Q: A tyrosine on one strand of the target, a DUF928 domain-containing protein from Cyanobacteriota, lies against a helix of a 63-residue minibinder. What surrounds it?

Target: MKFKPSQIALSVSLLSVVSISQFTSAQQRIRFTPPPSPSTSTPSDRGTGAGARGCDKEFAGLKALVPSPSPNDQWGLTVSDRPTIWFNIPTGVKAGTLVEWKLRNATNKVIYRTTTRLPKTDPGVVSFSIPESVAPLAVSTYQWDFAIYCESGTRDPNNPSDDIIDRPLVKKGRVQKVSVPPALQQELAEAKTPLDQAKAYARYGIWYDALTVLGKQIQTAQKPDKAILEAWNELLRQQKLEGKASATVTSCCKL

Starting binder: MAKDYLQEMQRFLDEFEASGGDPDEDEAELKKFPAYRRFNRYHRVIREDPNASDEEFERAVAA

This is the structural model for those sequences.
């Protein structure tokens, strides 16, 4: 006799509240507030560089997880001294695949460069961080370049010193370091979880830091938190960055 | 820091295409250009030793 009409009515009311929360939960997802992008004084028509021939098929769907406020202009904010850049590589990577990663300052001077061979990496997201040996970034705009080489270099048998080289697939983007806004600093001090931190970064348009908080949680967890994974996917969806394997974050890469 | 041979190559290819060239069809013509040849030497060095010093890269490209 625990099914009195009033108890059933209360249970129905609780289910209704849960249903309402489920609908508002979709609207309570992490929300990225795109900041005003830089002026369009930089030419944006770089379509001739879309996917270097020879390597774009081997790395089909490779994408930097960075907003594109205009075509061929990937850009976002950071407050970090050493921002991490995330890439989805839906094909995965064969062991020994050669990559080159560079960071340039506002005058186009390379301030950090690494060339290395990656370990075998299953389809998913990889990350590249600036090592502590590099001085903390100043408030400025930097450009990163990522080049990935395929294995099928063509050798000219008539002139071995002038081998025809497969053109690497190159991705480029910008990271703009800004000072922490006082309101964001207060919100971060009040944040109790990585998810709260990511939401705060996203609200203030700090793309790189929002994504990195979530990405590092997924990368280091034995079983990633469902709420963290949902926030990761939602940020990517909001910026049209979702793709095959973008929900899988690998342990790559230490440089 | 070593010169940026990949950027030099990319700028060259953009100009080559803008003038009506086709990098995939005109490979024999590409081999004539210094930017292409320097990048080929650079690429060979990083394949052999990605940890080579900047001085080693510059010597290999200059050769």
């Amino acid at each position: 006799m625990k099914f009195k009409p009033s108890q059933i009515a209360l249970s129905v009311s609780l289910l209704s509240v849960v249903s309402i929360s489920q609908f508002t939960s979709a609207q309570q997802r992490i929300r990225f507030t795109p900041p005003p992008s830089p002026s369009t004084s930089t030419p944006s028509d770089r379509g001739t560089g879309a996917g270097a021939r020879g390597c774009d098929k081997e790395f089909a769907g490779l994408k930097a997880l960075v907003p594109s406020p205009s075509p061929n202009d990937q850009w976002g904010l950071t407050v970090s001294d050493r921002p991490t850049i995330w890439f989805n590589i839906p094909t995965g990577v064969k062991a020994g695949t050669l990559v080159e990663w560079k960071l340039r300052n506002a005058t186009n001077k390379v301030i950090y460069r690494t060339t290395t061979r990656l370990p075998k990496t299953d389809p998913g997201v990889v990350s590249f961080s600036i090592p502590e040996s590099v001085a903390p970034l100043a408030v400025s705009t930097y450009q990163w370049d990522f080049a990935i080489y395929c294995e099928s270099g063509t050798r000219d048998p008539n002139n071995p010193s002038d081998d025809i080289i497969d053109r690497p697939l190159v991705k480029k983007g910008r990271v703009q370091k800004v000072s922490v806004p006082p309101a964001l600093q207060q919100e971060l001090a009040e944040a109790k979880t990585p998810l709260d931190q990511a939401k705060a970064y996203a609200r203030y348009g700090i793309w790189y830091d929002a994504l990195t908080v979530l990405g590092k949680q997924i990368q280091t967890a034995q079983k990633p938190d469902k709420a963290i994974l949902e926030a990761w996917n939602e940020l990517l969806r909001q910026q049209k960055l979702e793709g095959k394997a973008s929900a899988t974050v690998t342990s790559c890469c230490k440089l | 820091m070593a010169k940026d041979y990949l950027q030099e190559m990319q700028r060259f290819l953009d100009e080559f295409e803008a003038s009506g060239g086709d990098p995939d069809e005109d490979e024999a013509e590409l081999k004539k250009f210094p930017a292409y040849r320097r990048f080929n030497r650079y690429h060979r060095v990083i394949r052999e030793d990605p940890n080579a010093s900047d001085e080693e890269f510059e010597r290999a490209v200059a050769a």

A: That is the target's Tyr149, covered by Phe39, His43 and Ile46 from the binder's third helix. All structures and outcomes here are computed, not measured.

Q: Taking this design as the baseline, what does Pro23→Leu do in the binder's loop after helix 1?

A: The variant is a far poorer predicted binder. Proline only grazes the target's Arg167, yet with leucine the binder cannot be placed reliably. Proline's rigidity may help shape this loop.

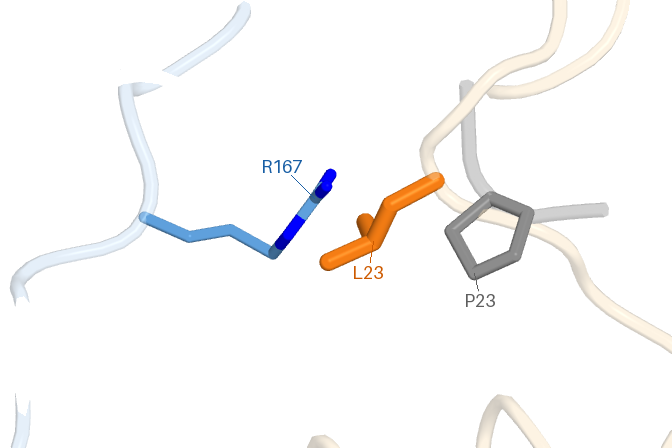
Pro23→Leu overlaid on the baseline pose near target Arg167, with the old side chain gray, the new one orange and the target blue. These views use one predicted model apiece and draw its polar contacts as dashes; the discussion ignores those that don't recur across predictions.

Q: And Glu17→Leu, in helix 1?

A: This too is a much poorer predicted binder. The glutamate has no consistent target contact, and the leucine variant has no dependable pose, so contacts don't explain the loss.

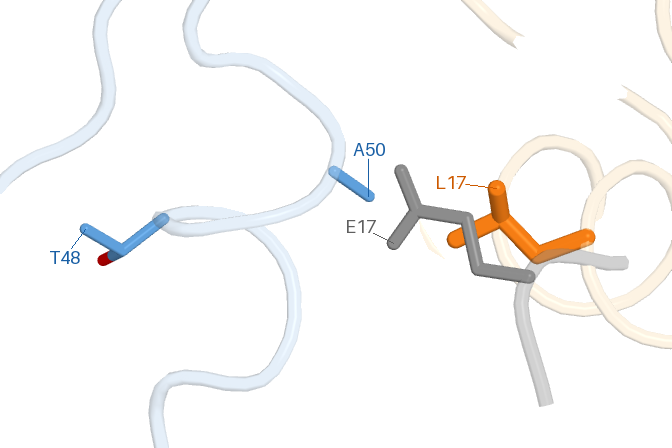
Glu17→Leu, with target Thr48 and Ala50.

Q: What about Met9→Phe, in the same helix?

A: It is a better predicted binder and becomes the baseline. Methionine has no steady partner, whereas phenylalanine rests against the target's Thr48 and Arg167, its broad ring plausibly bridging their two loops. Elsewhere, binder Gln10 gains a hydrogen bond to Thr48, and binder Glu17 and Phe39 reach target Arg46 and Ile165, respectively.

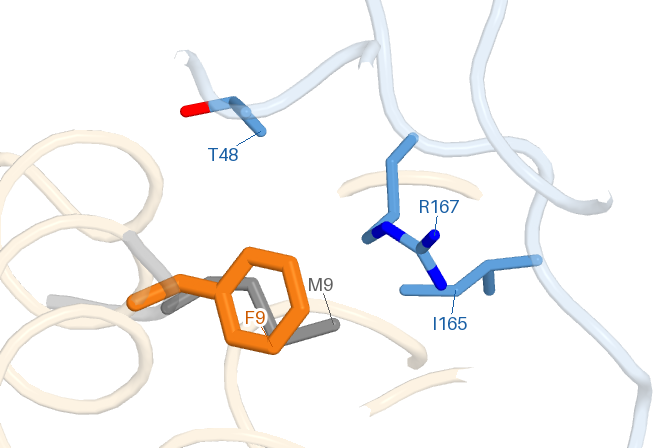
Met9→Phe, with target Thr48, Ile165 and Arg167.

Q: How does Tyr42→Lys fare in helix 3?

A: It makes a far poorer predicted binder. Tyrosine lies against the target's Glu100 and hydrogen-bonds to both it and Arg113; with lysine, no trustworthy pose emerges. A hydroxyl can serve both the acid and the base, while lysine lacks the ring and may repel the arginine.

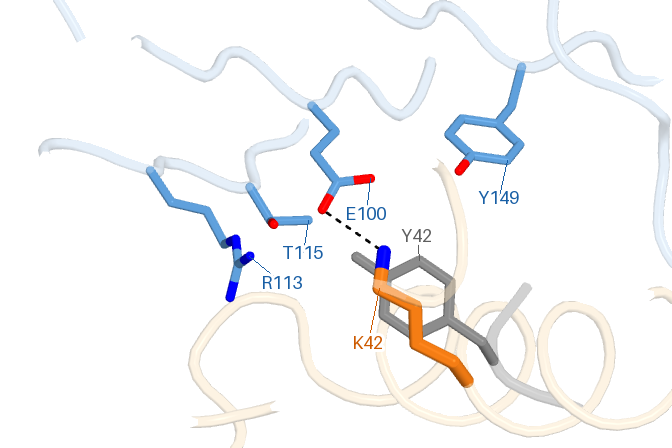
Tyr42→Lys, with target Glu100, Arg113, Thr115 and Tyr149.

Q: What comes of Lys31→Arg, in helix 2?

A: Predicted binding is about the same, so lysine stays. It has no steady contact in this baseline, while arginine forms a salt bridge with the target's Asp156 and touches Ile164. These additions bring no evident benefit.

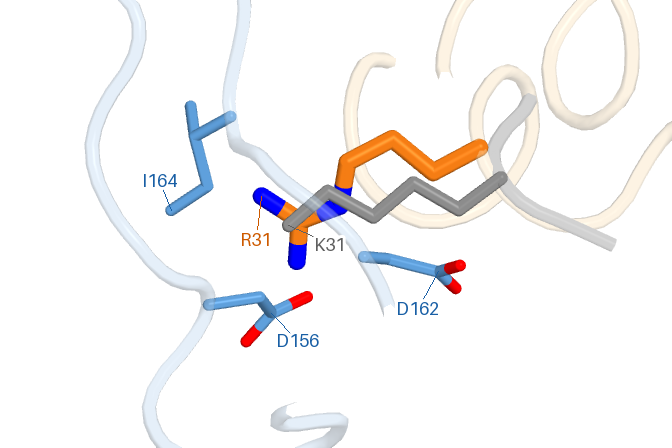
Lys31→Arg, with target Asp156, Asp162 and Ile164.

Q: And Ile46→Phe, in helix 3?

A: The result is a much poorer predicted binder. Isoleucine nestles among the target's Leu98, Thr115 and Tyr149. Phenylalanine keeps those partners and reaches Glu100, but binder Tyr42 loses its packing against that glutamate, and binder Gln10 loses its hydrogen bond to target Thr48. The ring may be too bulky here.

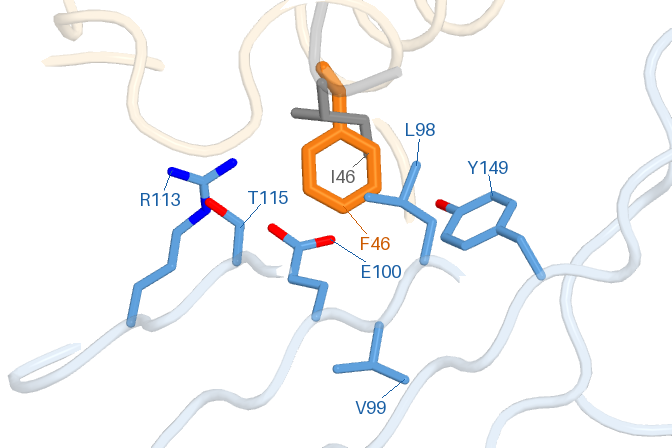
Ile46→Phe, with target Leu98, Glu100, Thr115 and Tyr149.

Q: What does Met1→Leu do at the binder's N-terminus?

A: It yields a comparable predicted binder and is not kept. Contact shifts from the target's Arg113 to Val110 and Ile111, perhaps an even trade for a flexible chain end.

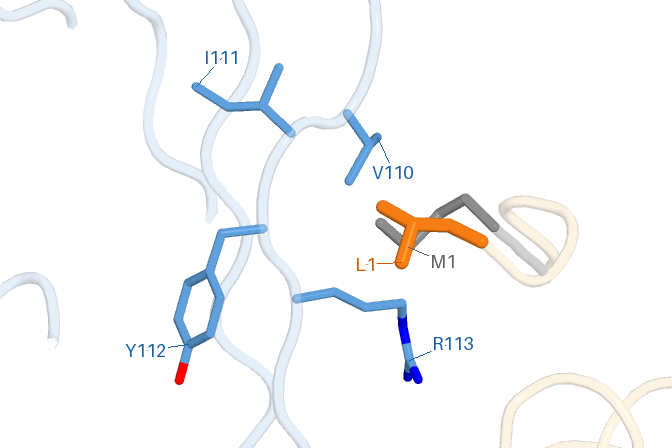
Met1→Leu, with target Val110, Ile111 and Arg113.

Q: And Phe57→Ile, in helix 4?

A: This variant is a better predicted binder, so Ile57 joins Phe9 in the baseline. Phenylalanine only brushes the target's Arg113 and Thr115, and isoleucine just skims Arg113. However, binder Pro50 gains packing against target Leu98 and Arg117, suggesting that the smaller side chain lets the preceding loop settle closer.

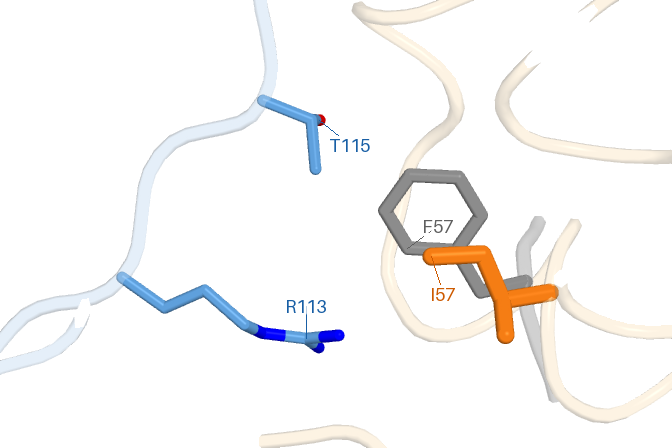
Phe57→Ile, with target Arg113 and Thr115.

Q: What happens with Arg37→Thr, in helix 3?

A: Predicted binding hardly changes, and the baseline stands. Arginine only grazes the target's Asp163 and threonine has no regular partner, so there seems little to lose. Binder Asp14 also comes near the like-charged target Asp45, without apparent cost.

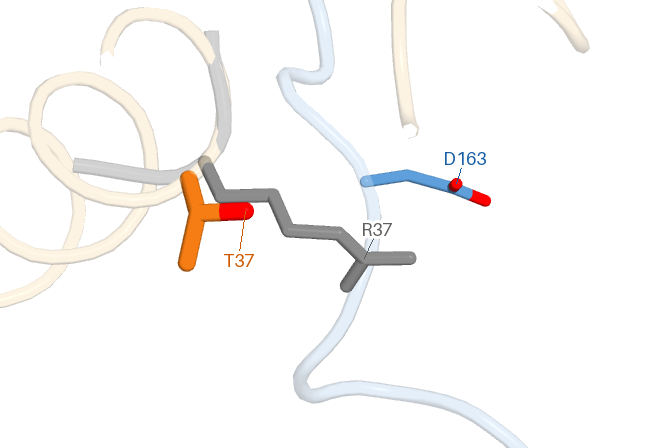
Arg37→Thr, with target Asp163.

Q: And His43→Trp, further along that helix?

A: It is neither a better nor a poorer predicted binder, and histidine remains. Both rings lie against the target's Tyr149, with the neighboring contact moving from Ile164 to Ile165. Either ring appears adequate.

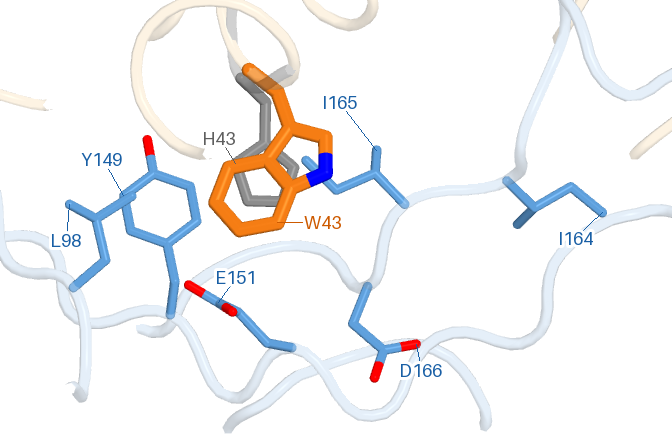
His43→Trp, with target Tyr149, Ile164 and Ile165.

Q: What about its neighbor, Arg44→Gln?

A: This is a similar predicted binder, so arginine stays. Arginine hydrogen-bonds to the backbone of the target's Asp162 and leans on Ile164. Glutamine bonds to target Asp163 instead, while binder His43 gains contact with target Ile165. One polar link to this acidic loop seems to replace another.

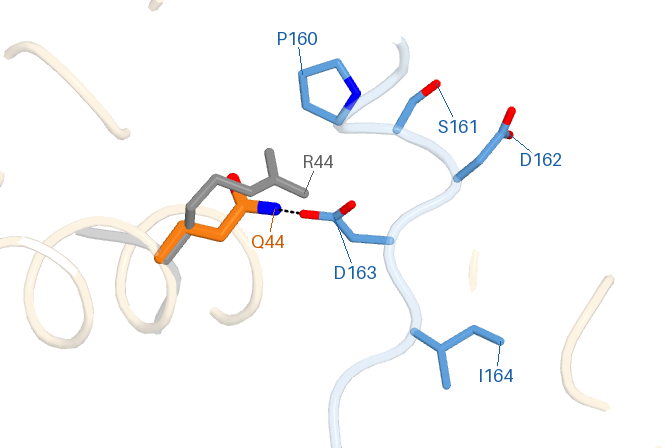
Arg44→Gln, with target Asp162, Asp163 and Ile164.

Q: How does Leu6→Phe turn out in helix 1?

A: It gives a far poorer predicted binder. Leucine sits against the target's Pro168; phenylalanine adds Lys102 and Ala147, and binder Gln7 gains a hydrogen bond to target Asn108. But binder Asp4 loses its packing against Lys102, and binder Phe9 and Leu13 both leave target Thr48. The larger ring may lever helix 1 out of position.

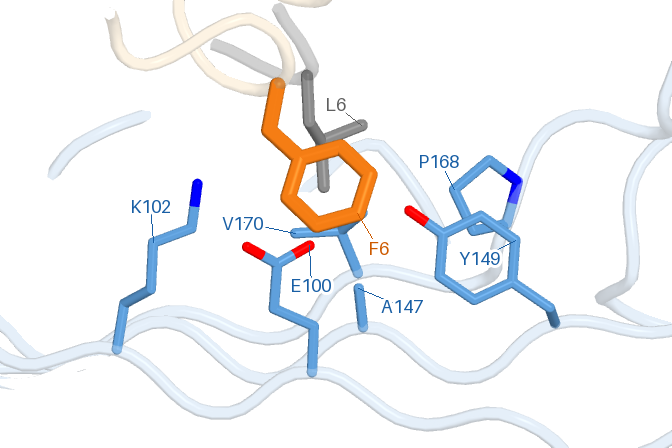
Leu6→Phe, with target Lys102, Ala147 and Pro168.

Q: And Asp24→Phe, in the loop before helix 2?

A: That is a poorer predicted binder. Aspartate fits against the target's Gly51 and Ala52, hydrogen-bonds to the Ala52 backbone and pairs with Arg167. Phenylalanine lies against target Arg53 and Arg167 but cannot make those polar links, which probably matters. Binder Asp22 takes over the Arg53 salt bridge from binder Glu27, and binder Phe9 and Leu13 lose target Thr48.

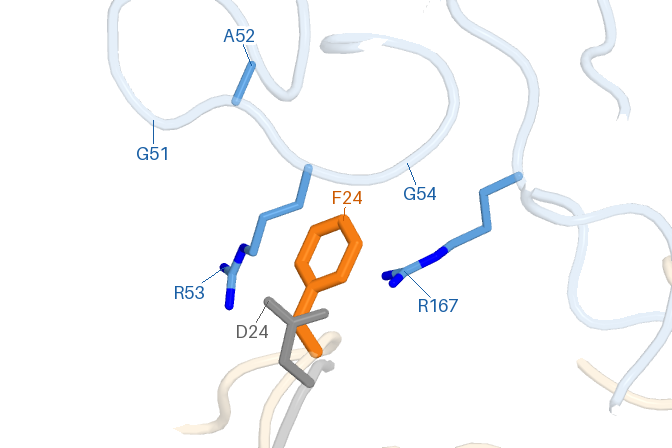
Asp24→Phe, with target Gly51, Ala52, Arg53 and Arg167.

Q: What does Glu27→Trp do in helix 2?

A: The variant is a much poorer predicted binder. Glutamate lies along the target's Arg53 and forms a salt bridge with it, whereas tryptophan scarcely reaches Ile165. Binder Phe9 and Leu13 again lose target Thr48. The lost charge, the added bulk or both may unsettle the hold on this target loop.

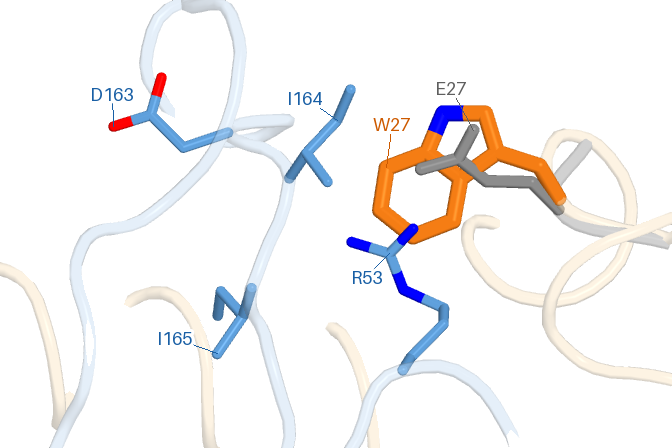
Glu27→Trp, with the baseline binder overlaid on the new pose near target Arg53 and Ile165.

Q: Returning to position 17, what about Glu17→Ile?

A: Predicted binding is roughly level, and glutamate is retained. A glancing contact with the target's Arg46 becomes closer packing, and binder His43 picks up target Ile165. Leucine's result on an earlier baseline is therefore hard to blame simply on losing the charge.

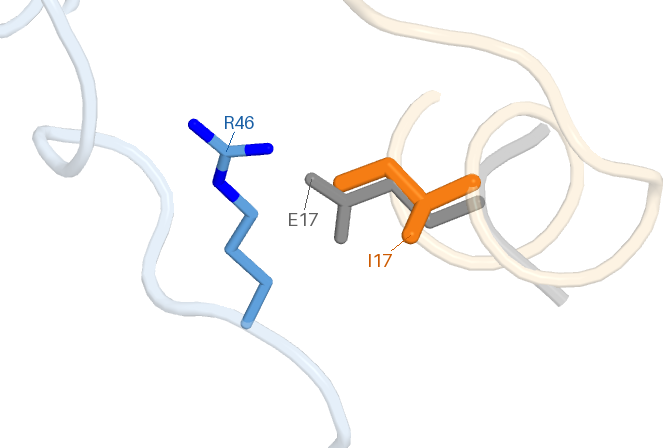
Glu17→Ile, with target Arg46.

Q: And Tyr36→Phe, in helix 3?

A: It is an essentially equivalent predicted binder and is not carried forward. Tyrosine skims the target's Asp163, Ile164 and Ile165, and phenylalanine skims only Ile165, so the hydroxyl appears dispensable.

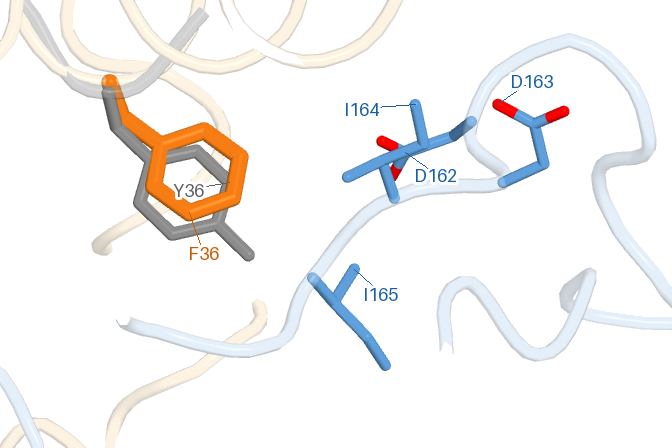
Tyr36→Phe, with target Asp163, Ile164 and Ile165.

Q: What follows from Asp4→Asn, in the binder's opening loop?

A: A poorer predicted binder results. Aspartate forms salt bridges with the target's Lys102 and Arg104, despite sitting near Glu100. Asparagine hydrogen-bonds to Lys102 and touches it and target Val110, but forms neither bridge. Although other contacts appear elsewhere, binder Tyr42 loses its hydrogen bond to target Arg113. The negative charge seems worth the nearby repulsion.

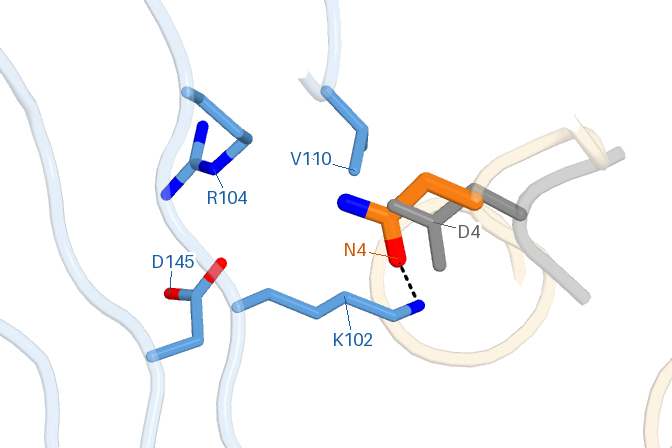
Asp4→Asn, with target Lys102, Arg104 and Val110.

Q: Which design comes out best overall?

A: Met9→Phe/Phe57→Ile, a far better predicted binder than the starting design, with a confidently modelled interface.

Final binder: MAKDYLQEFQRFLDEFEASGGDPDEDEAELKKFPAYRRFNRYHRVIREDPNASDEEIERAVAA

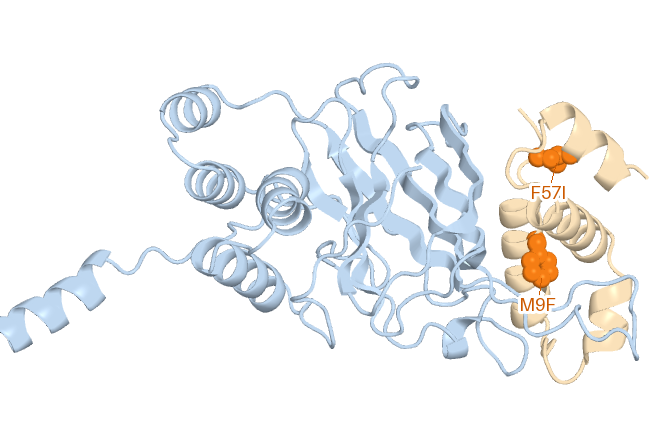
The final complex, with the target pale blue, the binder pale orange and the Met9→Phe/Phe57→Ile side chains as orange spheres.

Q: So what does this target want from a binder?

A: The predictions favor a snug nonpolar center. The binder's Phe39, Ile46 and a ring at 43 cover target Tyr149, while binder Leu6 meets target Pro168. They also favor phenylalanine at binder position 9, against target Thr48 and Arg167, and isoleucine over phenylalanine at 57.

Around that center, they favor matched polar groups: binder Tyr42 between target Glu100 and Arg113, and acidic side chains at binder positions 4, 24 and 27, facing the target's Lys102 and Arg104, its Arg167 and its Arg53, respectively. They argue against replacing the binder's Pro23 with leucine or Tyr42 with lysine, removing those acids, or putting phenylalanine at 6 or 46, even though the larger ring touches more of the target.